Interviewer: The target is a DUF4258 domain-containing protein from Thermofilum adornatum: MGYKIRLTKHAMERMALRAISLSELELALSGDPSYRDKTGAEIYVKKLKDYSLIVIVNKIDDILKVITVYKARKVDKLIRNKLRKGLWEKLK

The starting binder is a nanobody, numbered sequentially along its chain rather than by an antibody scheme: QVQLQESGGGLVQAGGSLRLSCAVSGSTFILDSADWYRQAPGKQRELVASLSRSGSTKYADSVKGRFTITRDNAKNTVYLQMNSLKPEDTAVYYCHATLLRRPPNPELILYWGQGTQVTVSS

Structure prediction before any mutation:
């Protein structure tokens, strides 16, 4: 399927600072989003060997605009806190 | 608005040739690098050819010497010339492009095409 992943200068700089590769980003975004935040942004979670990737995107049609991407070692705790505080809602 | 158009697929007899195109239009984005992948039914998607920004190329062993990836910067287009086609080349071919907007507001787009069918009959 044709799709686009769009990275602003800021997103690219954060990926470089956090040592996150384009391959890892594409891997995380190849699945379905798991959560949505209060602004409607979709949240992708990808468990990797030593950490999980959290990618937050605004989706318009077939464009995934990356808002931010970061690593999380204790991703289950992070998700539990976001859900408890009502900051994220789970998607099916 | 950025558009990527794949074309050039179709039905061809073994030994024939096709040229696939992956053209970018409608924006200030330029083609920075591109890859061609293919996926046959029931098989995993595989890299066929790569073209880096510097012009370096790489090919899968199965197509080396038969396929050539090239770029026309004036047309913002990448081509895959496929010669001496075999039935095992039958697949959906995907362009995977990295598009760049230059400073002062650089952006990157990773763009997967929708795919074009290539069918090689014996």

Where do they meet?

Designer: Every structure and binding effect here is computed, not measured. The binder's CDR3 loop runs alongside the target strand spanning Lys4 to Thr8, with backbone hydrogen bonds from binder residues 106, 108 and 110 to target Lys9, Leu7 and Ile5. Target helices contribute Lys9, Met12, Leu22 and Glu26. Each candidate is compared with the incumbent, the best design so far.

Interviewer: Does p.His96Glu + p.Tyr111Met strengthen binding?

Designer: No, predicted binding gets weaker. In CDR3, His96 hydrogen-bonds to target Glu26 and Tyr111 rests against target Lys4. The candidate cannot be placed reliably, so its contacts are unknown. A glutamate facing Glu26 plausibly brings repulsion, but either mutation could be responsible.

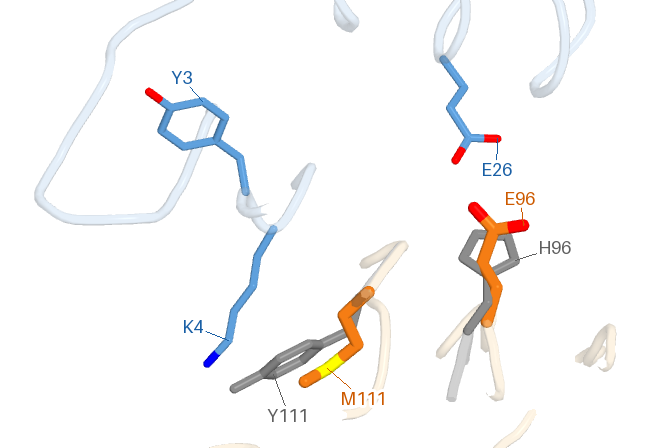
Close-up of p.His96Glu + p.Tyr111Met with target Tyr3, Lys4 and Glu26, showing old side chains in gray, new ones in orange and target residues in blue. These views use one predicted model apiece and draw its polar contacts as dashes; the description keeps to bonds found in a majority of the models.

Interviewer: Is p.Lys58Asn an upgrade over the incumbent?

Designer: No, it's a predicted sideways move. Neither lysine nor asparagine makes lasting contact with the target from this CDR2 position, so Lys58 stays.

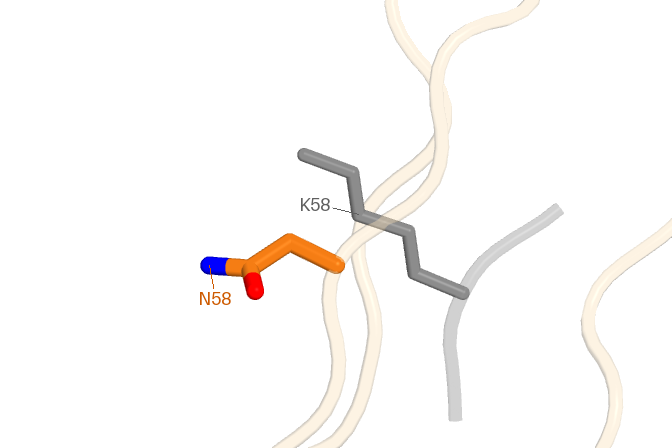
Close-up of p.Lys58Asn, with no target residue near enough to draw.

Interviewer: Would p.Leu108Phe be worth keeping?

Designer: No, modelled binding declines. Binder Leu108 nestles among target Leu7, Met12 and Leu22. With phenylalanine, no dependable binding arrangement emerges. Both side chains are hydrophobic, so I infer that shape matters, and that the rigid ring is too bulky here.

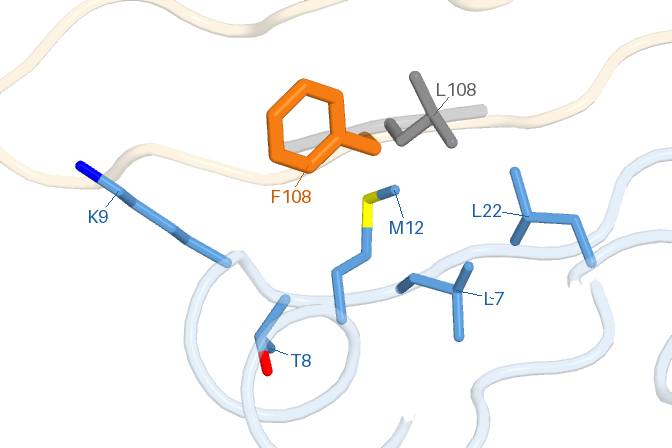
Close-up of p.Leu108Phe with target Leu7, Thr8, Lys9, Met12 and Leu22.

Interviewer: How would a binder carrying p.Ile109Leu + p.Leu110Arg fare?

Designer: Worse than the incumbent, by prediction. Binder Ile109 lies against target Lys4 and Arg6, while Leu110 touches target Ile5, Leu22 and Glu26. The candidate's placement is uncertain. Arginine might reach Glu26, but it also brings charge to a largely oily patch, making it the likelier culprit.

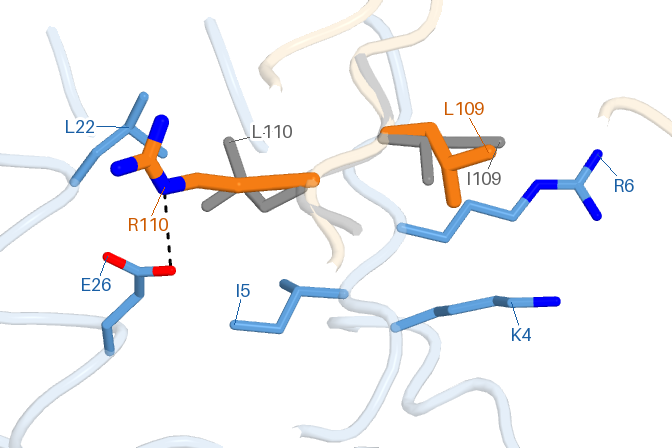
Close-up of p.Ile109Leu + p.Leu110Arg with target Lys4, Ile5, Arg6, Leu22 and Glu26.

Interviewer: Is p.Arg101Pro + p.Pro106Val + p.Leu110Glu expected to keep, gain or lose binding?

Designer: To lose a great deal, with no trustworthy model of the complex. Removing binder Arg101 should relieve repulsion from target Arg6. However, Pro106 gives up its ring beside target Lys9, and Glu110 would put an acid near target Leu22 and Glu26. I suspect that acid, though the three effects cannot be separated.

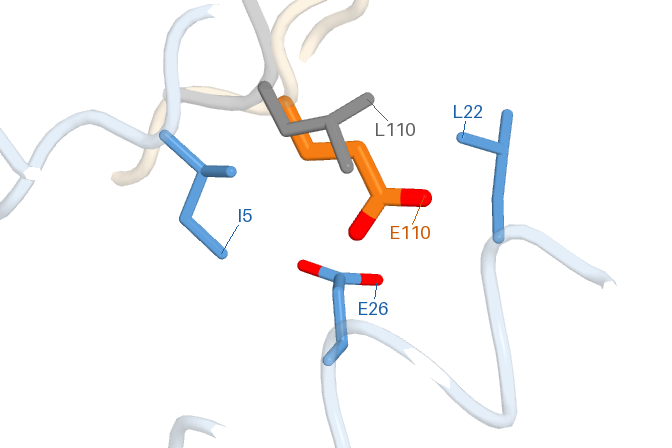
Close-up of p.Leu110Glu, overlaid on the incumbent's pose, with target Ile5, Leu22 and Glu26.

Interviewer: What does p.Leu108Asn + p.Ile109Lys do to binding?

Designer: It sharply weakens predicted binding, and the new contacts cannot be read. Polar asparagine is a poor substitute for leucine among target Leu7, Met12 and Leu22, while lysine would add positive charge beside target Lys4 and Arg6. Either could hurt.

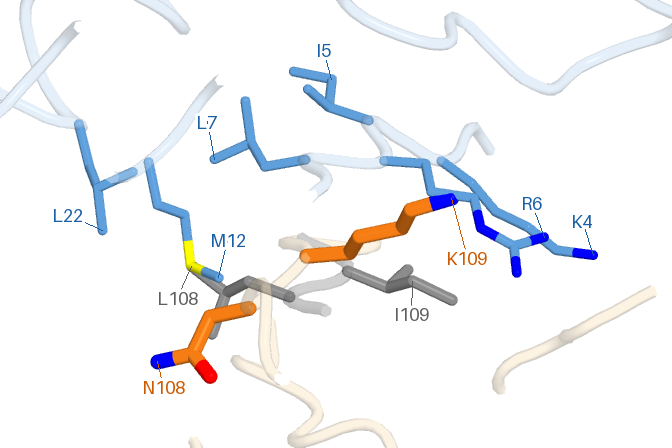
Close-up of p.Leu108Asn + p.Ile109Lys, overlaid on the incumbent's pose, with target Lys4, Ile5, Arg6, Leu7, Met12 and Leu22.

Interviewer: Does p.Pro106Gln + p.Leu108Glu strengthen binding?

Designer: No, computed binding gets much weaker, without a convincing fit. Glutamine replaces the proline against target Lys9, and glutamate replaces the leucine in the hydrophobic patch. Burying a charge there is probably the larger cost, since it must shed water without gaining a partner.

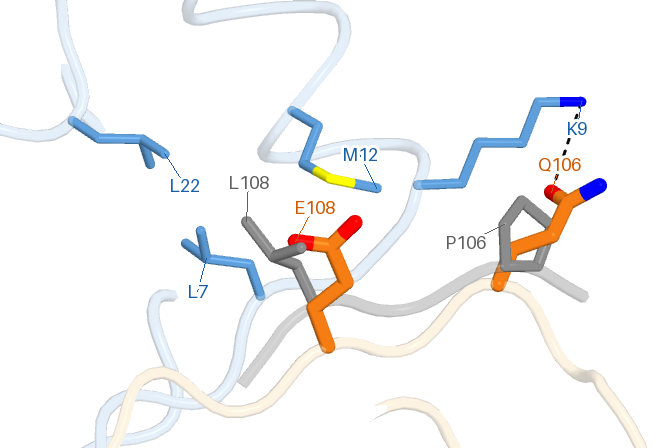
Close-up of p.Pro106Gln + p.Leu108Glu with target Leu7, Lys9, Met12 and Leu22.

Interviewer: Is p.Glu107Arg an upgrade?

Designer: No, it's a large predicted downgrade. Binder Glu107 forms a salt bridge with target Arg6, and after this single mutation the binder finds no reliable position. The natural inference is that reversing the charge turns attraction into repulsion.

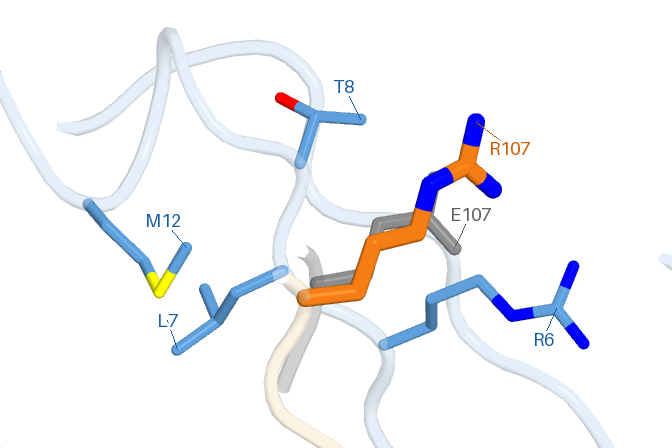
Close-up of p.Glu107Arg with target Arg6, Leu7, Thr8 and Met12.

Interviewer: Would p.Ala34Met be worth adopting?

Designer: Not especially; predicted binding barely changes. This CDR1 position has no consistent target contact with either side chain. The starting design remains the incumbent.

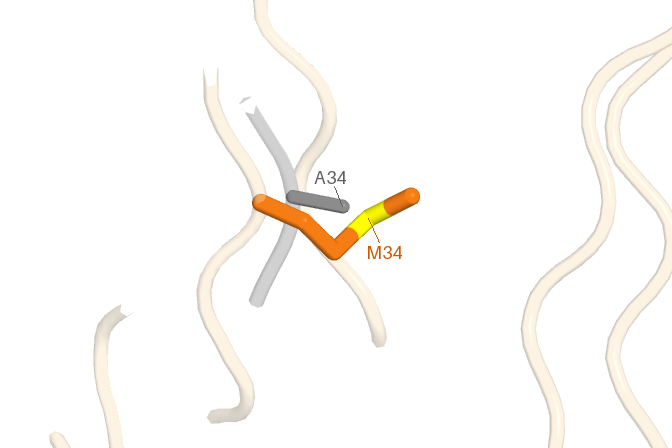
Close-up of p.Ala34Met, with no target residue within drawing range.

Interviewer: How would p.Pro106Leu + p.Ile109Leu + p.Leu110Ile fare?

Designer: On par with the incumbent in the predictions, so it is not adopted. The backbone bonds to target Lys9 and Ile5 survive, and Leu109 still meets target Lys4 and Arg6. Position 106 loses its packing against Lys9, and position 110 keeps Glu26 but loses side-chain contact with Ile5 and Leu22. These nonpolar swaps seem tolerated together, perhaps because the backbone pairing holds.

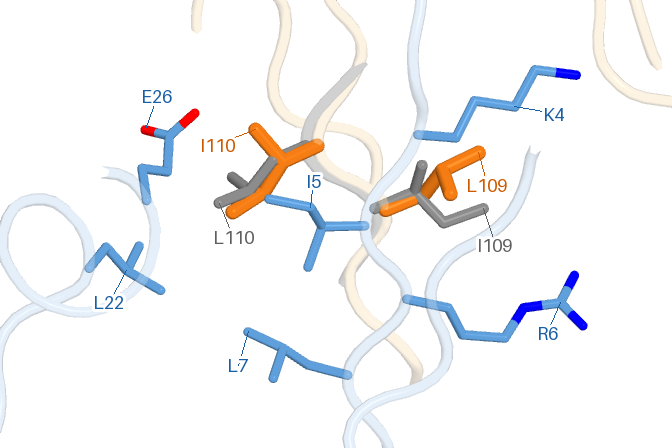
Close-up of p.Ile109Leu + p.Leu110Ile with target Lys4, Ile5, Arg6, Leu7, Leu22 and Glu26.

Interviewer: Should p.Pro106Glu + p.Tyr111Ser keep, gain or lose binding?

Designer: It is predicted to gain, and becomes the incumbent. Glu106 retains proline's contacts with target Lys9 and adds a salt bridge to it, while the smaller Ser111 still touches target Lys4. Binder Arg101 no longer crowds target Arg6. The framework's Trp112 gains contact with target Met1 but loses its packing and backbone bond with Tyr3. The salt bridge is an appealing explanation, but serine may matter as much.

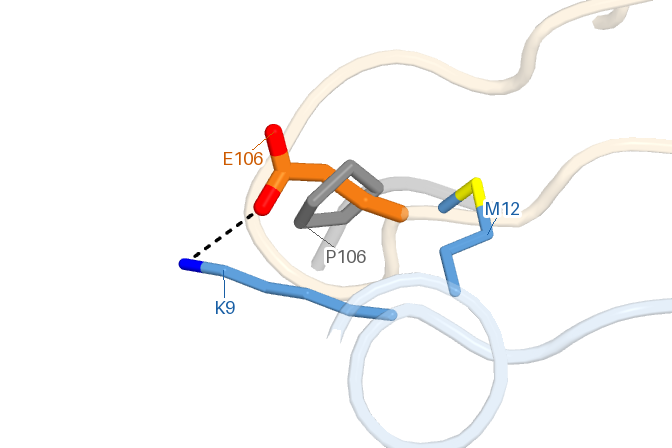
Close-up of p.Pro106Glu with target Lys9 and Met12.

Interviewer: What does p.Leu110Ile do on that background?

Designer: It strengthens predicted binding and is carried forward. Isoleucine keeps the backbone bond to target Ile5 and the contact with Leu22, while leucine's contact with Glu26 disappears. The contacts alone do not explain the gain. Isoleucine branches next to the backbone and favors extended strands, which may suit this pairing.

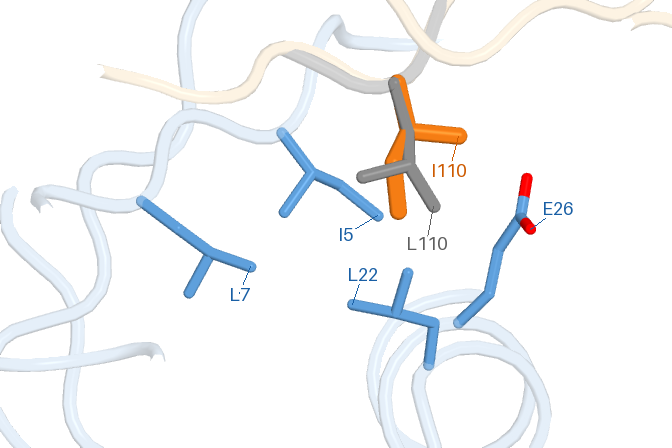
Close-up of p.Leu110Ile with target Ile5, Leu7, Leu22 and Glu26.

Interviewer: Does p.Ile109Leu + p.Ser111Tyr strengthen binding?

Designer: No, modelled binding gets weaker. Both positions keep their partners, target Lys4 and Arg6 for 109 and Lys4 for 111. Between them, however, binder Ile110 trades hydrophobic target Leu22 for charged Glu26, arguably a poorer match.

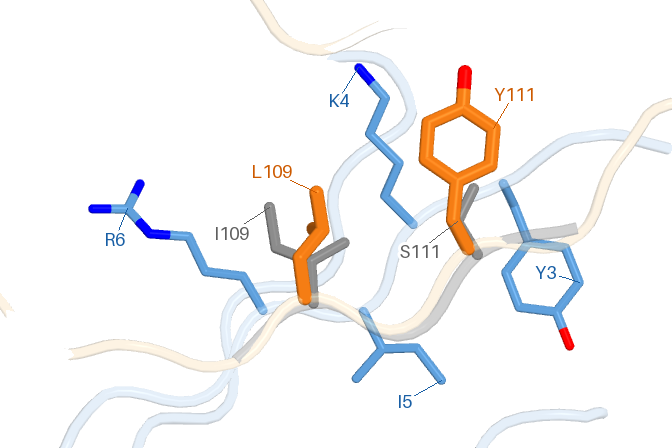
Close-up of p.Ile109Leu + p.Ser111Tyr with target Tyr3, Lys4, Ile5 and Arg6.

Interviewer: Is p.Ile109Leu alone an upgrade?

Designer: No, it's a sideways move in the predictions, and the incumbent stands. Leucine lies against target Lys4 and Arg6 as isoleucine does, presumably along their hydrocarbon stems. That points to tyrosine as the cause of the previous candidate's decline.

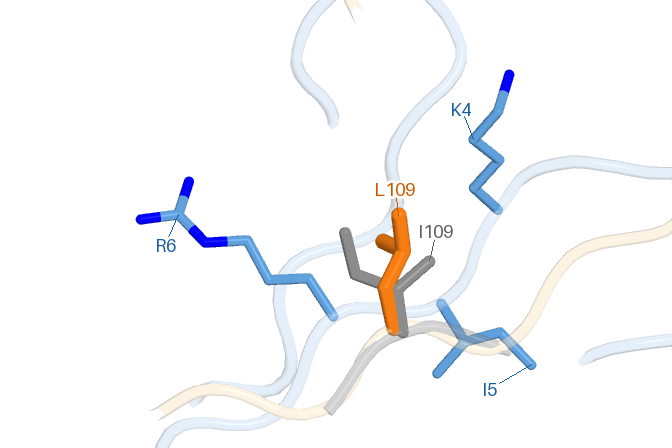
Close-up of p.Ile109Leu with target Lys4, Ile5 and Arg6.

Interviewer: Would p.Phe29Trp + p.Glu106Leu + p.Ile109Leu be worth keeping?

Designer: Yes, predicted binding improves, and this is the new incumbent. Leu106 gives up the salt bridge with target Lys9 but keeps the backbone bond and packing, and now reaches target Met12. Leu109 keeps its partners, and CDR1 position 29 stays clear of the target. Binder Val2 gains contact with target Lys4, while Glu107 stops packing against Arg6. Extra hydrophobic contact at 106 is a plausible reason, but no candidate isolates it.

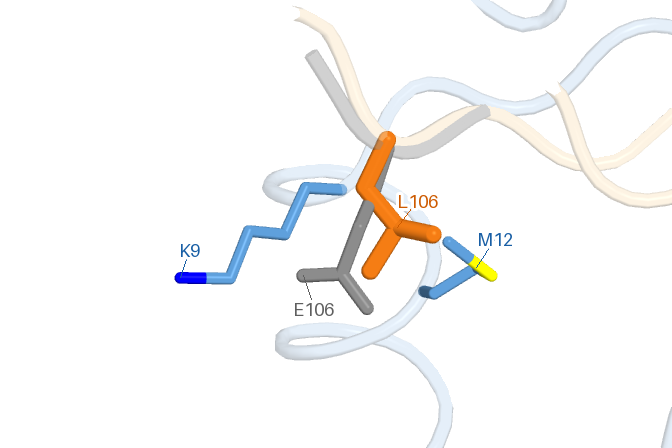
Close-up of p.Glu106Leu with target Lys9 and Met12.

Interviewer: How would p.Leu31Ile + p.Pro103Tyr + p.Ser111Tyr fare?

Designer: It is expected to be on par, so the incumbent stays. Position 31 in CDR1 and position 103 in CDR3 make no steady target contact before or after, and Tyr111 touches target Lys4 as serine does. Binder Glu107 gains contact with target Leu7, but Val2 leaves Lys4, and both Leu108 and Ile110 leave target Leu22. Those losses bring no evident net penalty.

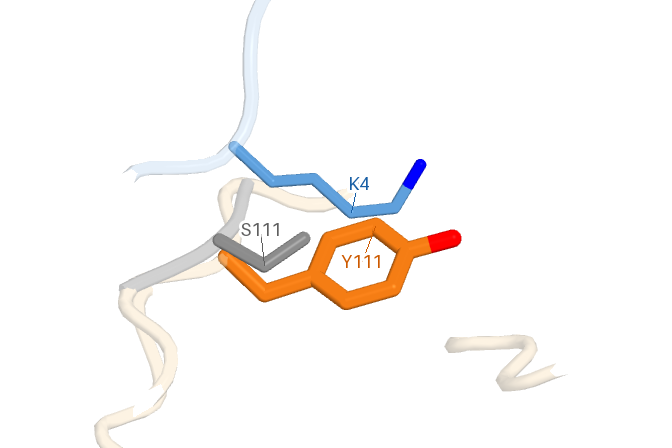
Close-up of p.Ser111Tyr with target Lys4.

Interviewer: Is p.Leu31Ile + p.Ser111Tyr expected to keep, gain or lose binding?

Designer: To lose it. Position 31 remains off the interface and 111 still meets target Lys4. Binder Trp112 picks up target Met1, but Ile110 again parts from target Leu22, as it does whenever tyrosine returns. The ring may nudge the neighboring strand. Tyr103 apparently offsets the cost in the previous candidate, though the contacts do not show how.

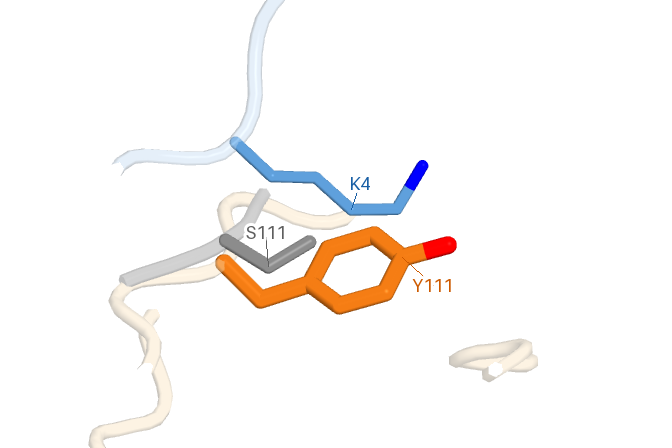
Close-up of p.Ser111Tyr with target Lys4.

Interviewer: What does p.Leu109Asn + p.Ile110Phe do to binding?

Designer: It greatly weakens predicted binding and leaves the binder's position unresolved. Asparagine offers less nonpolar surface to target Lys4 and Arg6, and phenylalanine may be too large where isoleucine meets target Ile5 and Leu22. Their shares of the loss are unknown.

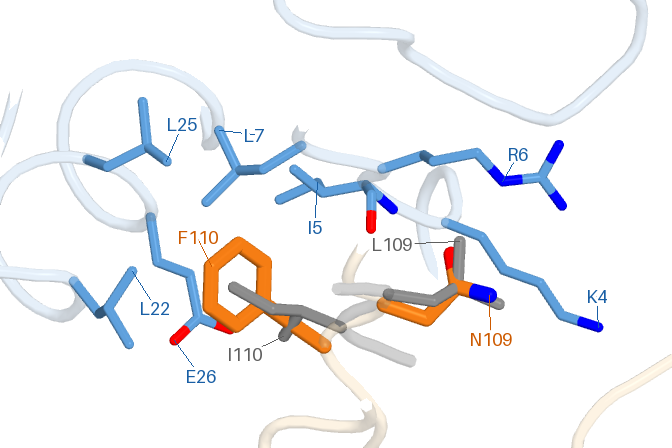
Close-up of p.Leu109Asn + p.Ile110Phe with target Lys4, Ile5, Arg6, Leu7, Leu22, Leu25 and Glu26.

Interviewer: Which design is best overall?

Designer: The one carrying p.Phe29Trp + p.Pro106Leu + p.Ile109Leu + p.Leu110Ile + p.Tyr111Ser. Its predicted binding is far better than the start's, with moderate confidence in the modelled interface. Its sequence is: QVQLQESGGGLVQAGGSLRLSCAVSGSTWILDSADWYRQAPGKQRELVASLSRSGSTKYADSVKGRFTITRDNAKNTVYLQMNSLKPEDTAVYYCHATLLRRPPNLELLISWGQGTQVTVSS

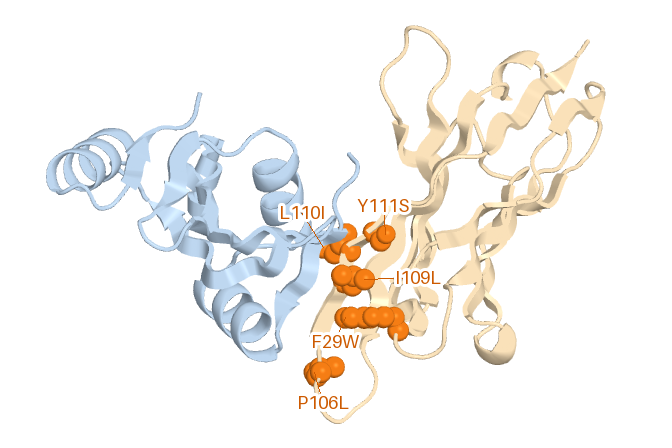
The whole final complex, with the target pale blue, the binder pale orange and side chains that differ from the start as orange spheres.

Interviewer: What does this target want from a binder?

Designer: The predictions favor a CDR3 that pairs its backbone with the target strand and lays medium-sized aliphatic side chains along it. That means leucine at 108 among target Leu7, Met12 and Leu22, isoleucine at 110 against Ile5 and Leu22, and leucine or isoleucine at 109 across Lys4 and Arg6. Leucine and glutamate at 106, beside target Lys9, both appear in improved designs.

They also favor keeping binder Glu107 for its salt bridge with target Arg6, and probably His96, which joins Trp112 in hydrogen-bonding to target Glu26. At 111, serine generally fares better than tyrosine. Indeed, the final mutations at 106, 109 and 110 only match the start when made without Ser111 and Trp29.

The clearest things to avoid are arginine at 107 and phenylalanine at 108. On evidence from combined mutations, the predictions also disfavor polar or charged residues at 108 through 110, a ring at 110 and an acid at 96.